# Antibody substitutions at a helical face of Csm2

A tyrosine, flanked by lysines and arginines, stands at the center of a largely helical site on Csm2, a CRISPR system Cms protein from Chloroflexota. The binder is an antibody Fv. All structures and binding effects reported here, however plausible, are computed rather than measured.

Target: MGAVIRKRKINKGGRMSTVKEIMNADSSGKEMVTFSDAKGKELARDLKRSQIRNIFAEARKIESEWGMSSSAAMRSLNMLKPKLAYQAKRHKEVEPLRLVLVEAIDEVGNAKTEGEREQKFQRFMDLFESILAYHRFHGGN

Starting Fv: VH: QVQLQESGPGLVEPSGTLSLTCAVSGGSISDDYFWTWVRQTPGTGLEWIGEIFLDKPPDYNPSLKSRVTISVDKSKNQFSLKLSSVIAADTAAYYCARFSGEDGFTYYWGQGTLVTVSS VL: DIQMTQSPSSLSASVGDRVSITCRASQNIEDLLNWYQQKPGKAPKLLINAAFILQSGVPSRVSGSGSGTDFTLTISSLQSEDFATYYCQQILLHLDTFGQGTKVEIK

A model of the two together, with the target as the first chain:
């Protein structure tokens, strides 16, 4: 049984920001919180606390690297995509998280200036941290 | 360092069974990597045969699934390939490999062993 | 099942030429495609991870591009050490699949 590409889920109960909208607009953070609440609840069913925390630790290493060399950090961020695919190959419950993070990483890579890229990288970290918090809130093991 | 070494008969008669073993040293077969068999001919290039991950059932190339078995012997730190009902087209270099993120999201390859299907 | 179709099957080129090799996936594999170089008697060597990420020690004349279903490996100015066989491989789905290979030969 192999990993299957899964489509991003959309909250049908109201207007739902896409990951692109969270990364590029959402100045108040309201869309990020709404999305992360729903995603955290979804992930809590099967994704363990240790799994999501281990992936987040990789993101924290990249954040530390950003302060020293933004170009090296960006290479490390791009390498997170195959790392996530490998984790989802090993553990299919990672896939819904992988799809969100890959889309957010792509938005960081689309930035036109270093300032914009740093701002979008911070949005990526905020989004991931928000999902981590709601995963815990919704009873993730 | 982990090392992978294939062994087994280099010549197999048509309709017989190709049987190879990959000995793992410097690491453990019980580690959570994908333990893989790949073969190669000049005419077909690289062909993924199948893999095994932890205690889960093996996954096989659909074109070979009816004839292939991959298994693990944890006590000998080995994994094995059996390919039944062989034909001349099964003549190839056979590689065992380890797939993981620690190998750059690619294979750490064994040495390769040539198996010829001929009388 | 994902089929990987690689073209051309072979090409002849001279040192200094620009060459391109294409790989097409039968379904969307995002950018999760590896490129390998293989020389006779040796195991394949990873050149590019995830469509465009150059491996350490690979010269900058080698590049990868594409996403989704269509991918290209480009060597901008062919050198003598680039005469080899090149393979693509999808790394998104469980049943890892190689393209059939492209042999780059000296003209």
């Amino acid at each position: 049984m192999g990993a299957v590409i899964r489509k991003r889920k959309i909250n049908k109960g109201g207007r739902m920001s896409t990951v692109k909208e969270i990364m590029n607009a959402d100045s108040s953070g309201k869309e990020m919180v709404t999305f992360s609440d729903a995603k955290g609840k979804e992930l809590a069913r099967d994704l363990k606390r240790s799994q999501i925390r281990n992936i987040f630790a990789e993101a924290r290493k990249i954040e530390s690297e950003w302060g020293m060399s933004s170009s090296a950090a960006m290479r490390s961020l791009n390498m997170l995509k195959p790392k996530l695919a490998y984790q989802a190959k090993r553990h299919k419950e990672v896939e819904p998280l992988r799809l969100v993070l890959v889309e957010a990483i792509d938005e960081v890579g689309n930035a036109k200036t270093e300032g914009e890229r740093e701002q979008k990288f911070q949005r990526f970290m905020d989004l991931f941290e928000s999902i981590l918090a709601y995963h815990r809130f919704h009873g993730g093991n | 360092q982990v090392q992978l070494q294939e062994s087994g008969p280099g010549l197999v008669e048509p309709s017989g069974t190709l049987s190879l073993t990959c000995a793992v040293s410097g690491g453990s077969i019980s580690d959570d990597y994908f333990w893989t068999w790949v073969r190669q001919t000049p005419g077909t290039g690289l062909e993924w045969i199948g893999e095994i991950f932890l205690d889960k059932p093996p996954d096989y190339n659909p074109s070979l699934k009816s004839r292939v078995t991959i298994s693990v012997d944890k006590s000998k730190n080995q994994f094995s390939l059996k390919l039944s009902s062989v034909i001349a087209a099964d003549t190839a270099a056979y590689y065992c490999a380890r797939f993981s993120g620690e190998d750059g999201f690619t294979y750490y390859w064994g040495q390769g062993t040539l198996v010829t299907v001929s009388s | 099942d994902i089929q990987m179709t690689q073209s051309p099957s072979s090409l002849s080129a001279s040192v200094g030429d620009r060459v391109s090799i294409t790989c097409r996936a039968s379904q969307n594999i995002e950018d999760l495609l590896n490129w390998y170089q293989q020389k006779p008697g040796k195991a394949p060597k990873l050149l590019i991870n995830a469509a465009f990420i150059l491996q350490s020690g690979v010269p900058s004349r080698v590049s990868g591009s594409g996403s989704g279903t269509d991918f290209t490996l480009t060597i901008s100015s062919l050198q003598s050490e680039d005469f080899a066989t090149y393979y693509c491989q999808q790394i998104l789905l469980h049943l890892d699949t190689f393209g059939q290979g492209t042999k780059v030969e000296i003209k």

Numbering is sequential along each chain, and residues without a chain label belong to the target. Each variant is built on the incumbent, the best design so far, and compared with it.

## The heavy chain near Y86

The heavy-chain F34S variant is predicted to lose affinity. The phenylalanine, in CDR-H1, packs against Y86, K89 and R90, whereas serine makes only a backbone hydrogen bond to Y86. Light-chain H94 gains packing on K89, but the lost nonpolar surface probably matters more.

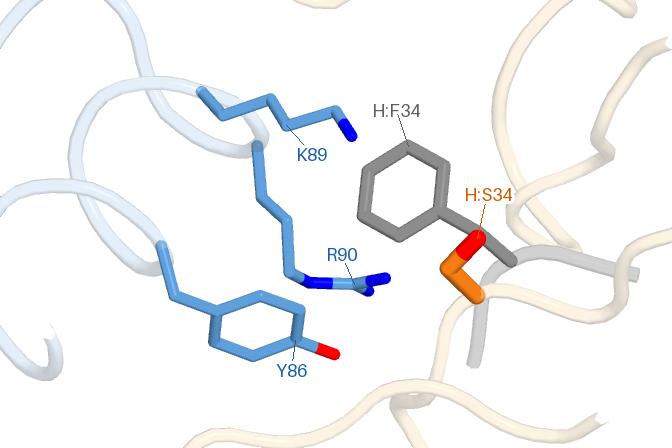
Heavy-chain F34S beside Y86, K89 and R90, with the old side chain gray, the new one orange and target residues blue. Each close-up shows one of several predicted models, with close polar atoms joined by dashes; some don't hold up in repeat predictions, and the text doesn't count them.

With heavy-chain D59N, the Fv is expected to bind as before. Neither residue holds a target contact from this CDR-H2 position, which may explain why the charge is dispensable. The incumbent stays.

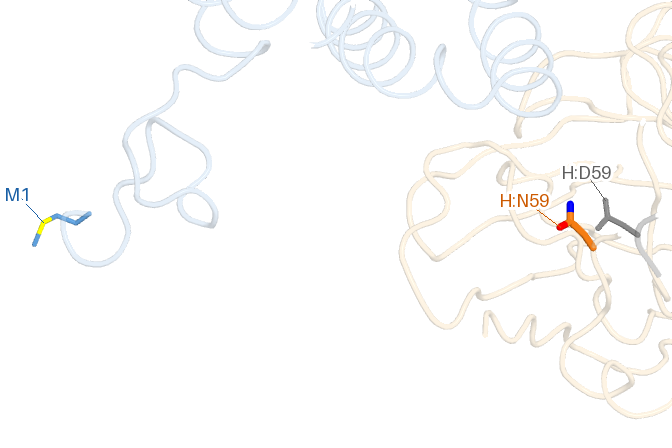
Heavy-chain D59N, with target M1.

## Light-chain loops L2 and L3

Given light-chain F52Y, predicted affinity stays about level. Both rings pack on N78 from CDR-L2. Tyrosine adds a hydrogen bond to K81, perhaps merely replacing one to water, and is not retained.

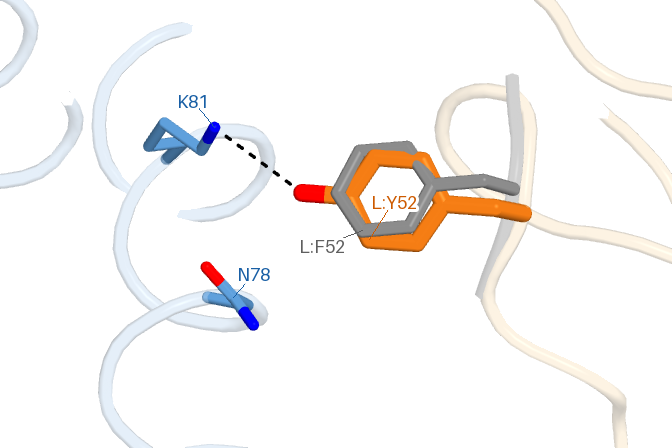
Light-chain F52Y, with N78 and K81.

Taken on its own, light-chain L95S appears to favor binding in the model. Neither side chain contacts the target steadily, but light-chain L92 now packs on A85 and Y86. A smaller, polar residue may let CDR-L3 settle differently. This variant becomes the incumbent.

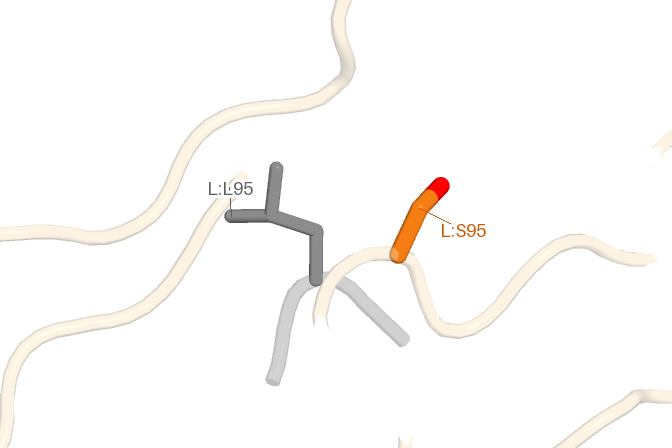
Light-chain L95S, with no target residue close enough to draw.

## Around K89 and R90

Heavy-chain D32E lowers predicted binding. Glutamate preserves the aspartate's salt bridge and packing with R90 and adds a backbone hydrogen bond to Y86, but light-chain L92 leaves A85 and Y86. The longer acid may satisfy R90 only by shifting the fit.

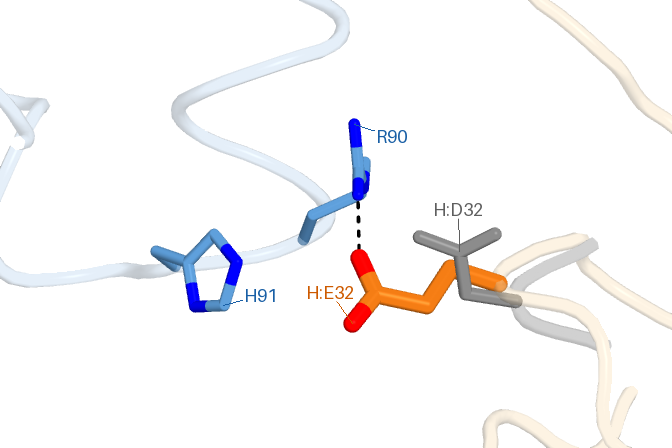
Heavy-chain D32E, with R90 and H91.

For light-chain H94Y, the computed effect on binding is negative. The histidine has no stable contact in the incumbent, and tyrosine only grazes A88, K89 and K92. Heavy-chain E102 gains a salt bridge to R90, while light-chain L92 again loses its packing, suggesting that the larger ring disturbs CDR-L3.

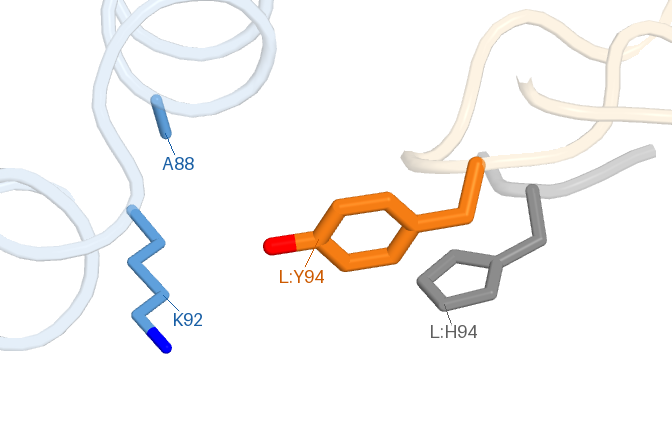
Light-chain H94Y, with A88 and K92.

## The R75 edge and the P82 patch

The light-chain L54Y variant is expected to lose much affinity. The leucine's backbone hydrogen bond to R75 disappears, and tyrosine finds no replacement. Heavy-chain F99 gains K89, but light-chain I53 leaves N78, light-chain L92 leaves A85 and heavy-chain F105 leaves M79. The ring seems to unseat this edge.

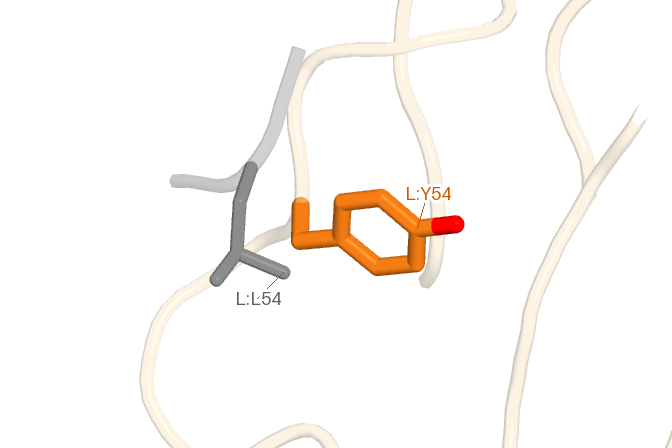
Light-chain L54Y, with no target residue within drawing range.

Carrying heavy-chain D32Q + heavy-chain F105R + light-chain L54S, the Fv is predicted to bind far less readily. Glutamine reduces the R90 salt bridge to a hydrogen bond. Arginine keeps the phenylalanine's packing on P82 and Y86 and reaches A85, but gives up M79 and K83. Serine preserves the R75 bond. Removing an acid and adding a base plausibly suits this basic surface poorly, although no substitution is isolated.

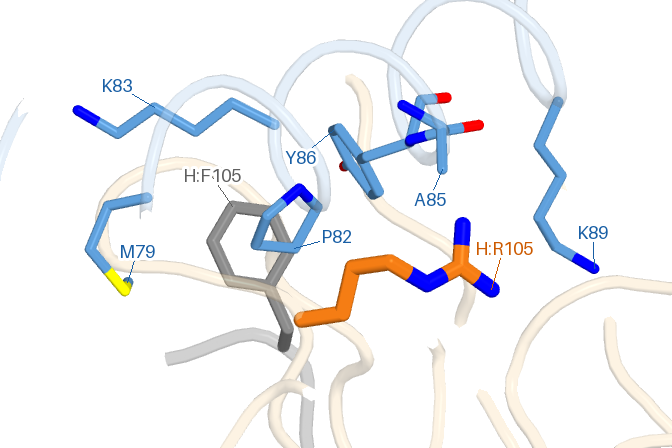
Heavy-chain F105R, with M79, P82, K83, A85, Y86 and K89.

With heavy-chain F105M + light-chain N49T + light-chain I53M, affinity is likely to stay put in the model. The heavy-chain methionine holds P82 and Y86 but releases M79 and K83. The framework threonine packs on M79, which asparagine only brushed, and the light-chain methionine adds R75 to N78 and M79. These shifts may offset one another. Light-chain L92 also loses its packing, so that contact alone cannot explain the outcomes. The incumbent is unchanged.

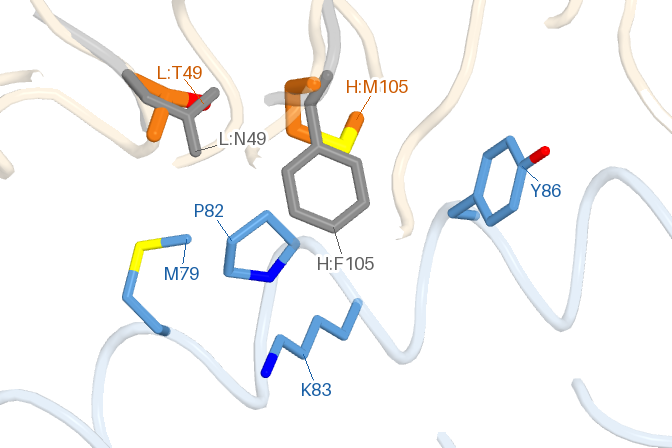
Heavy-chain F105M and light-chain N49T, with M79, P82, K83 and Y86.

## The Y86, K89 and R90 cluster

By itself, heavy-chain F34P appears to disfavor modelled binding. Proline keeps Y86 but loses K89 and R90, and light-chain L92 loses its contacts. Like serine, proline is probably too short to cover the hydrocarbon stems of these basic residues.

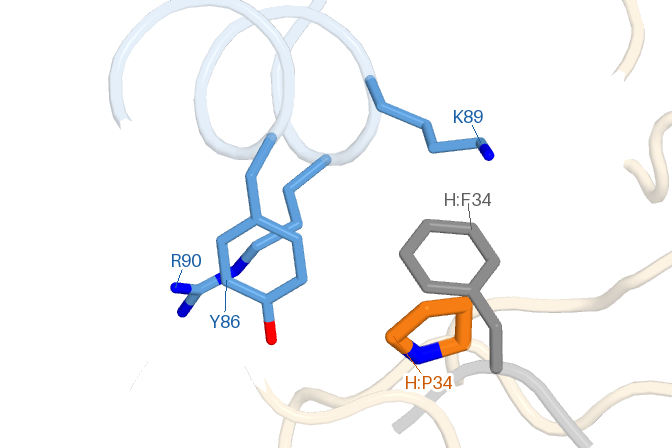
Heavy-chain F34P, with Y86, K89 and R90.

Heavy-chain F34L + heavy-chain F99T + light-chain L93P improves predicted binding and becomes the incumbent. Leucine retains the packing on Y86, K89 and R90. Threonine, in CDR-H3, still packs on Y86 and adds a backbone hydrogen bond to it. Proline lies against A85, A88, K89 and R98, where the former leucine only skimmed K89.

Nearby, heavy-chain D32 gains a backbone hydrogen bond to R90, heavy-chain F53 reaches H91, and heavy-chain F105 trades M79 and K83 for K89. Smaller side chains may permit a closer approach, but the credit belongs to the set.

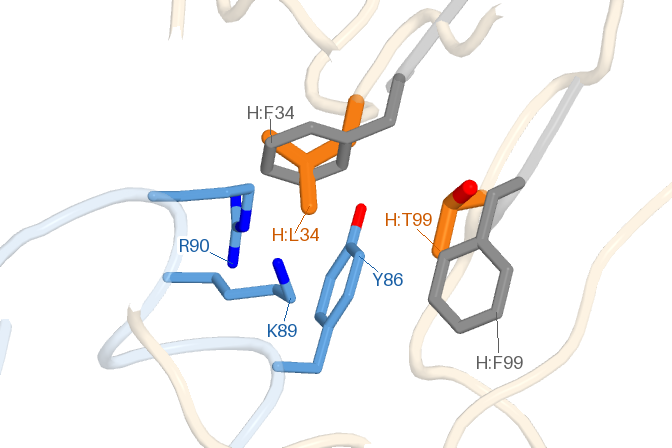
Heavy-chain F34L and F99T, with Y86, K89 and R90.

For heavy-chain L34A, the computed effect is strongly negative. Alanine abandons K89 and R90 and scarcely reaches Y86. The recently gained contacts of heavy-chain D32 and F53 vanish, as does the hydrogen bond of heavy-chain T99. Bulk here apparently supports the surrounding interface too.

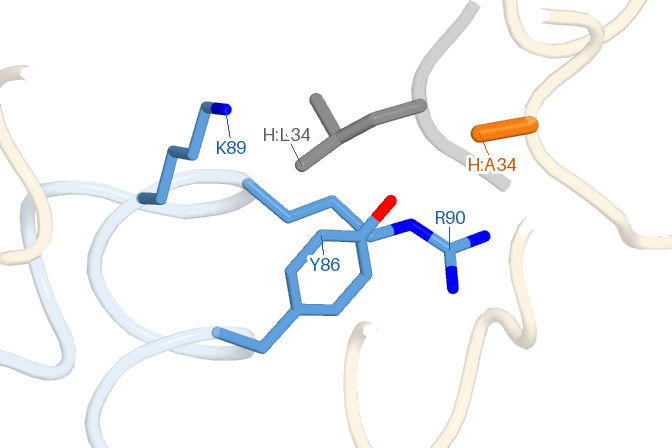
Heavy-chain L34A, with Y86, K89 and R90.

## Light-chain contacts from R75 to R98

The light-chain E30Q + N49H + F52H variant is predicted to lose much affinity. In the incumbent, these positions supply a salt bridge to R98, packing on M79 and P82, and packing on N78, respectively. The variant cannot be placed reliably, so its contacts are unknown. Loss of the acid is one possible cause.

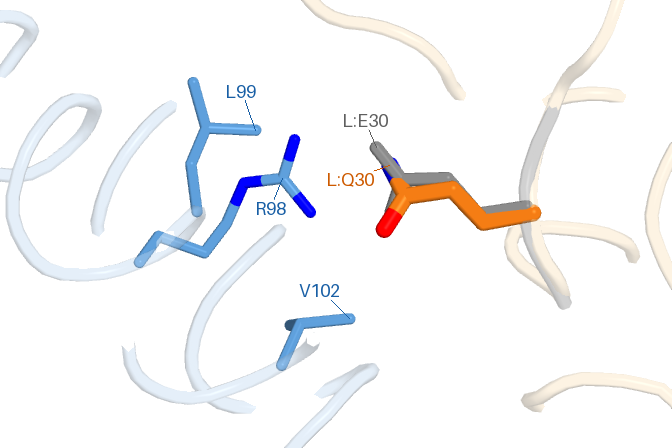
Light-chain E30Q laid onto the earlier design's pose, with R98, L99 and V102.

With light-chain N49D + I53Q + S95A, the Fv is expected to bind less readily. Aspartate loosens the packing on M79 and P82, glutamine loses N78, and alanine drops a glancing contact with K89. Light-chain L54 loses its R75 bond and heavy-chain T99 its Y86 packing, despite a new salt bridge from heavy-chain D59 to K92. Added polarity may suit the nonpolar M79 and P82 poorly.

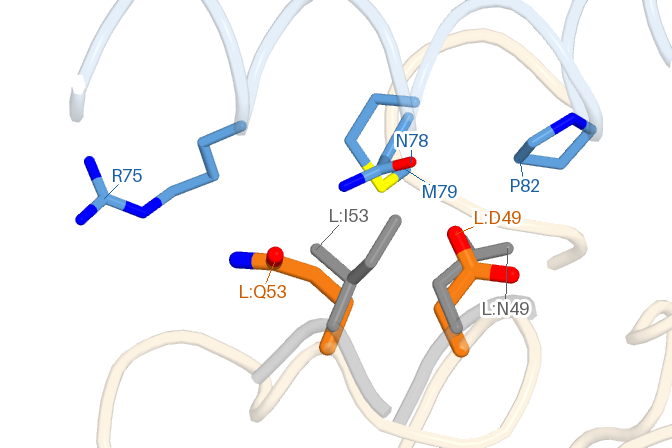
Light-chain I53Q and N49D, with R75, N78, M79 and P82.

Given light-chain L54F, predicted affinity decreases. The R75 bond is again lost, light-chain N49 leaves M79, and light-chain I53 leaves R75 and N78. Both aromatics tested here break the bond while serine keeps it, which points to ring bulk as the problem.

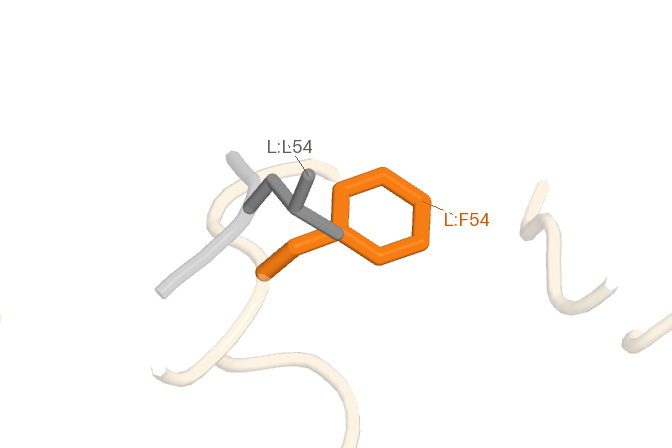
Light-chain L54F, with no target residue near enough to show.

## The H91 loop and the central helix

Taken together, heavy-chain F53A + heavy-chain K56Y + light-chain E30I appear to strongly disfavor modelled binding. They remove a ring packed on R90 and H91, a lysine hydrogen-bonded to H91 and the R90 backbone, and the acid paired with R98. No dependable pose emerges, and the individual costs cannot be separated.

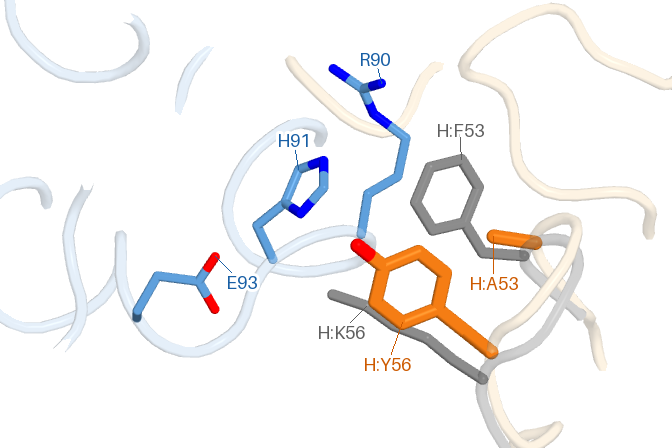
Heavy-chain K56Y and F53A laid onto the earlier design's pose, with R90, H91 and E93.

Heavy-chain L34W + heavy-chain T99W + light-chain H94W sharply reduces predicted binding. The first tryptophan keeps the leucine's partners, the second packs on Y86 and K89 without the threonine's hydrogen bond, and the third moves from K89 to K92 and E95. Heavy-chain D32 loses its R90 backbone bond, heavy-chain F53 loses H91 and heavy-chain F105 loses K89. Together, the large rings probably crowd the interface.

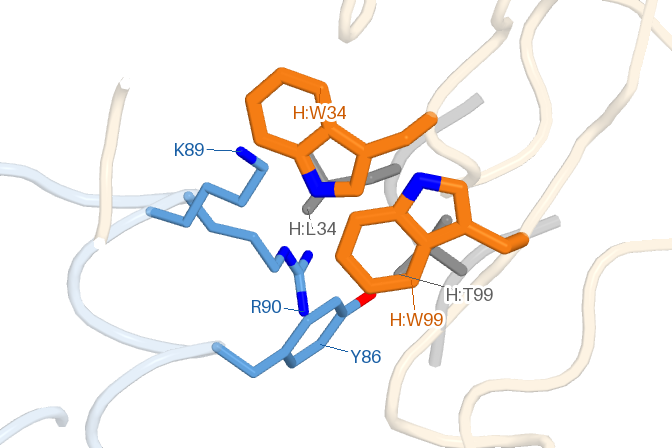
Heavy-chain L34W and T99W, with Y86, K89 and R90.

## What the site favors

The best design combines heavy-chain F34L + F99T with light-chain L93P + L95S. It is predicted to bind far better than the start, with a confidently modelled interface.

Final Fv: VH: QVQLQESGPGLVEPSGTLSLTCAVSGGSISDDYLWTWVRQTPGTGLEWIGEIFLDKPPDYNPSLKSRVTISVDKSKNQFSLKLSSVIAADTAAYYCARTSGEDGFTYYWGQGTLVTVSS VL: DIQMTQSPSSLSASVGDRVSITCRASQNIEDLLNWYQQKPGKAPKLLINAAFILQSGVPSRVSGSGSGTDFTLTISSLQSEDFATYYCQQILPHSDTFGQGTKVEIK

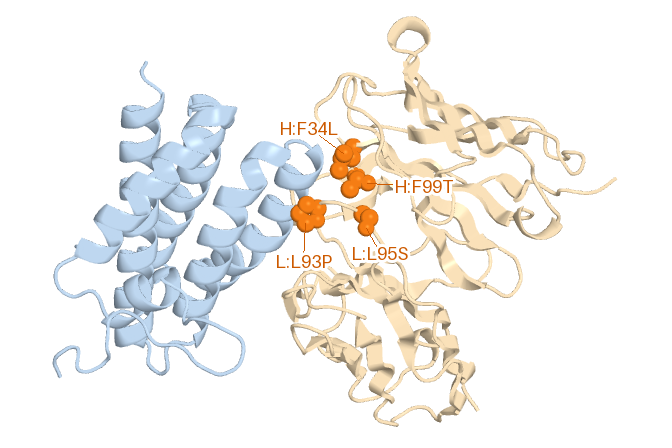
The final complex, with the target pale blue, the binder pale orange and side chains that differ from the start as orange spheres.

The predictions favor close nonpolar packing around Y86, K89 and R90. Heavy-chain position 34 needs a substantial hydrophobic side chain, leucine or phenylalanine, supported by heavy-chain F53 and F105. Compact heavy-chain T99 and light-chain P93 work in combination with that leucine, and serine is preferred to leucine at light-chain 95.

Acids meet the site's positive charges: heavy-chain D32 pairs with R90, heavy-chain E51 and light-chain D96 with K89, light-chain D31 with K81, and light-chain E30 with R98. Only some are probed, but aspartate is favored over glutamate at heavy-chain 32. At the far edge, light-chain N49, F52 and I53 cover the stretch from R75 to P82, and light-chain L54 holds R75 through a backbone bond.

The predictions argue against short side chains at heavy-chain 34, aromatics at light-chain 54 and tyrosine at light-chain 94. Less certainly, because the evidence comes from combined substitutions, they also disfavor removing paired acids, adding polarity near M79 and crowding the center with tryptophans.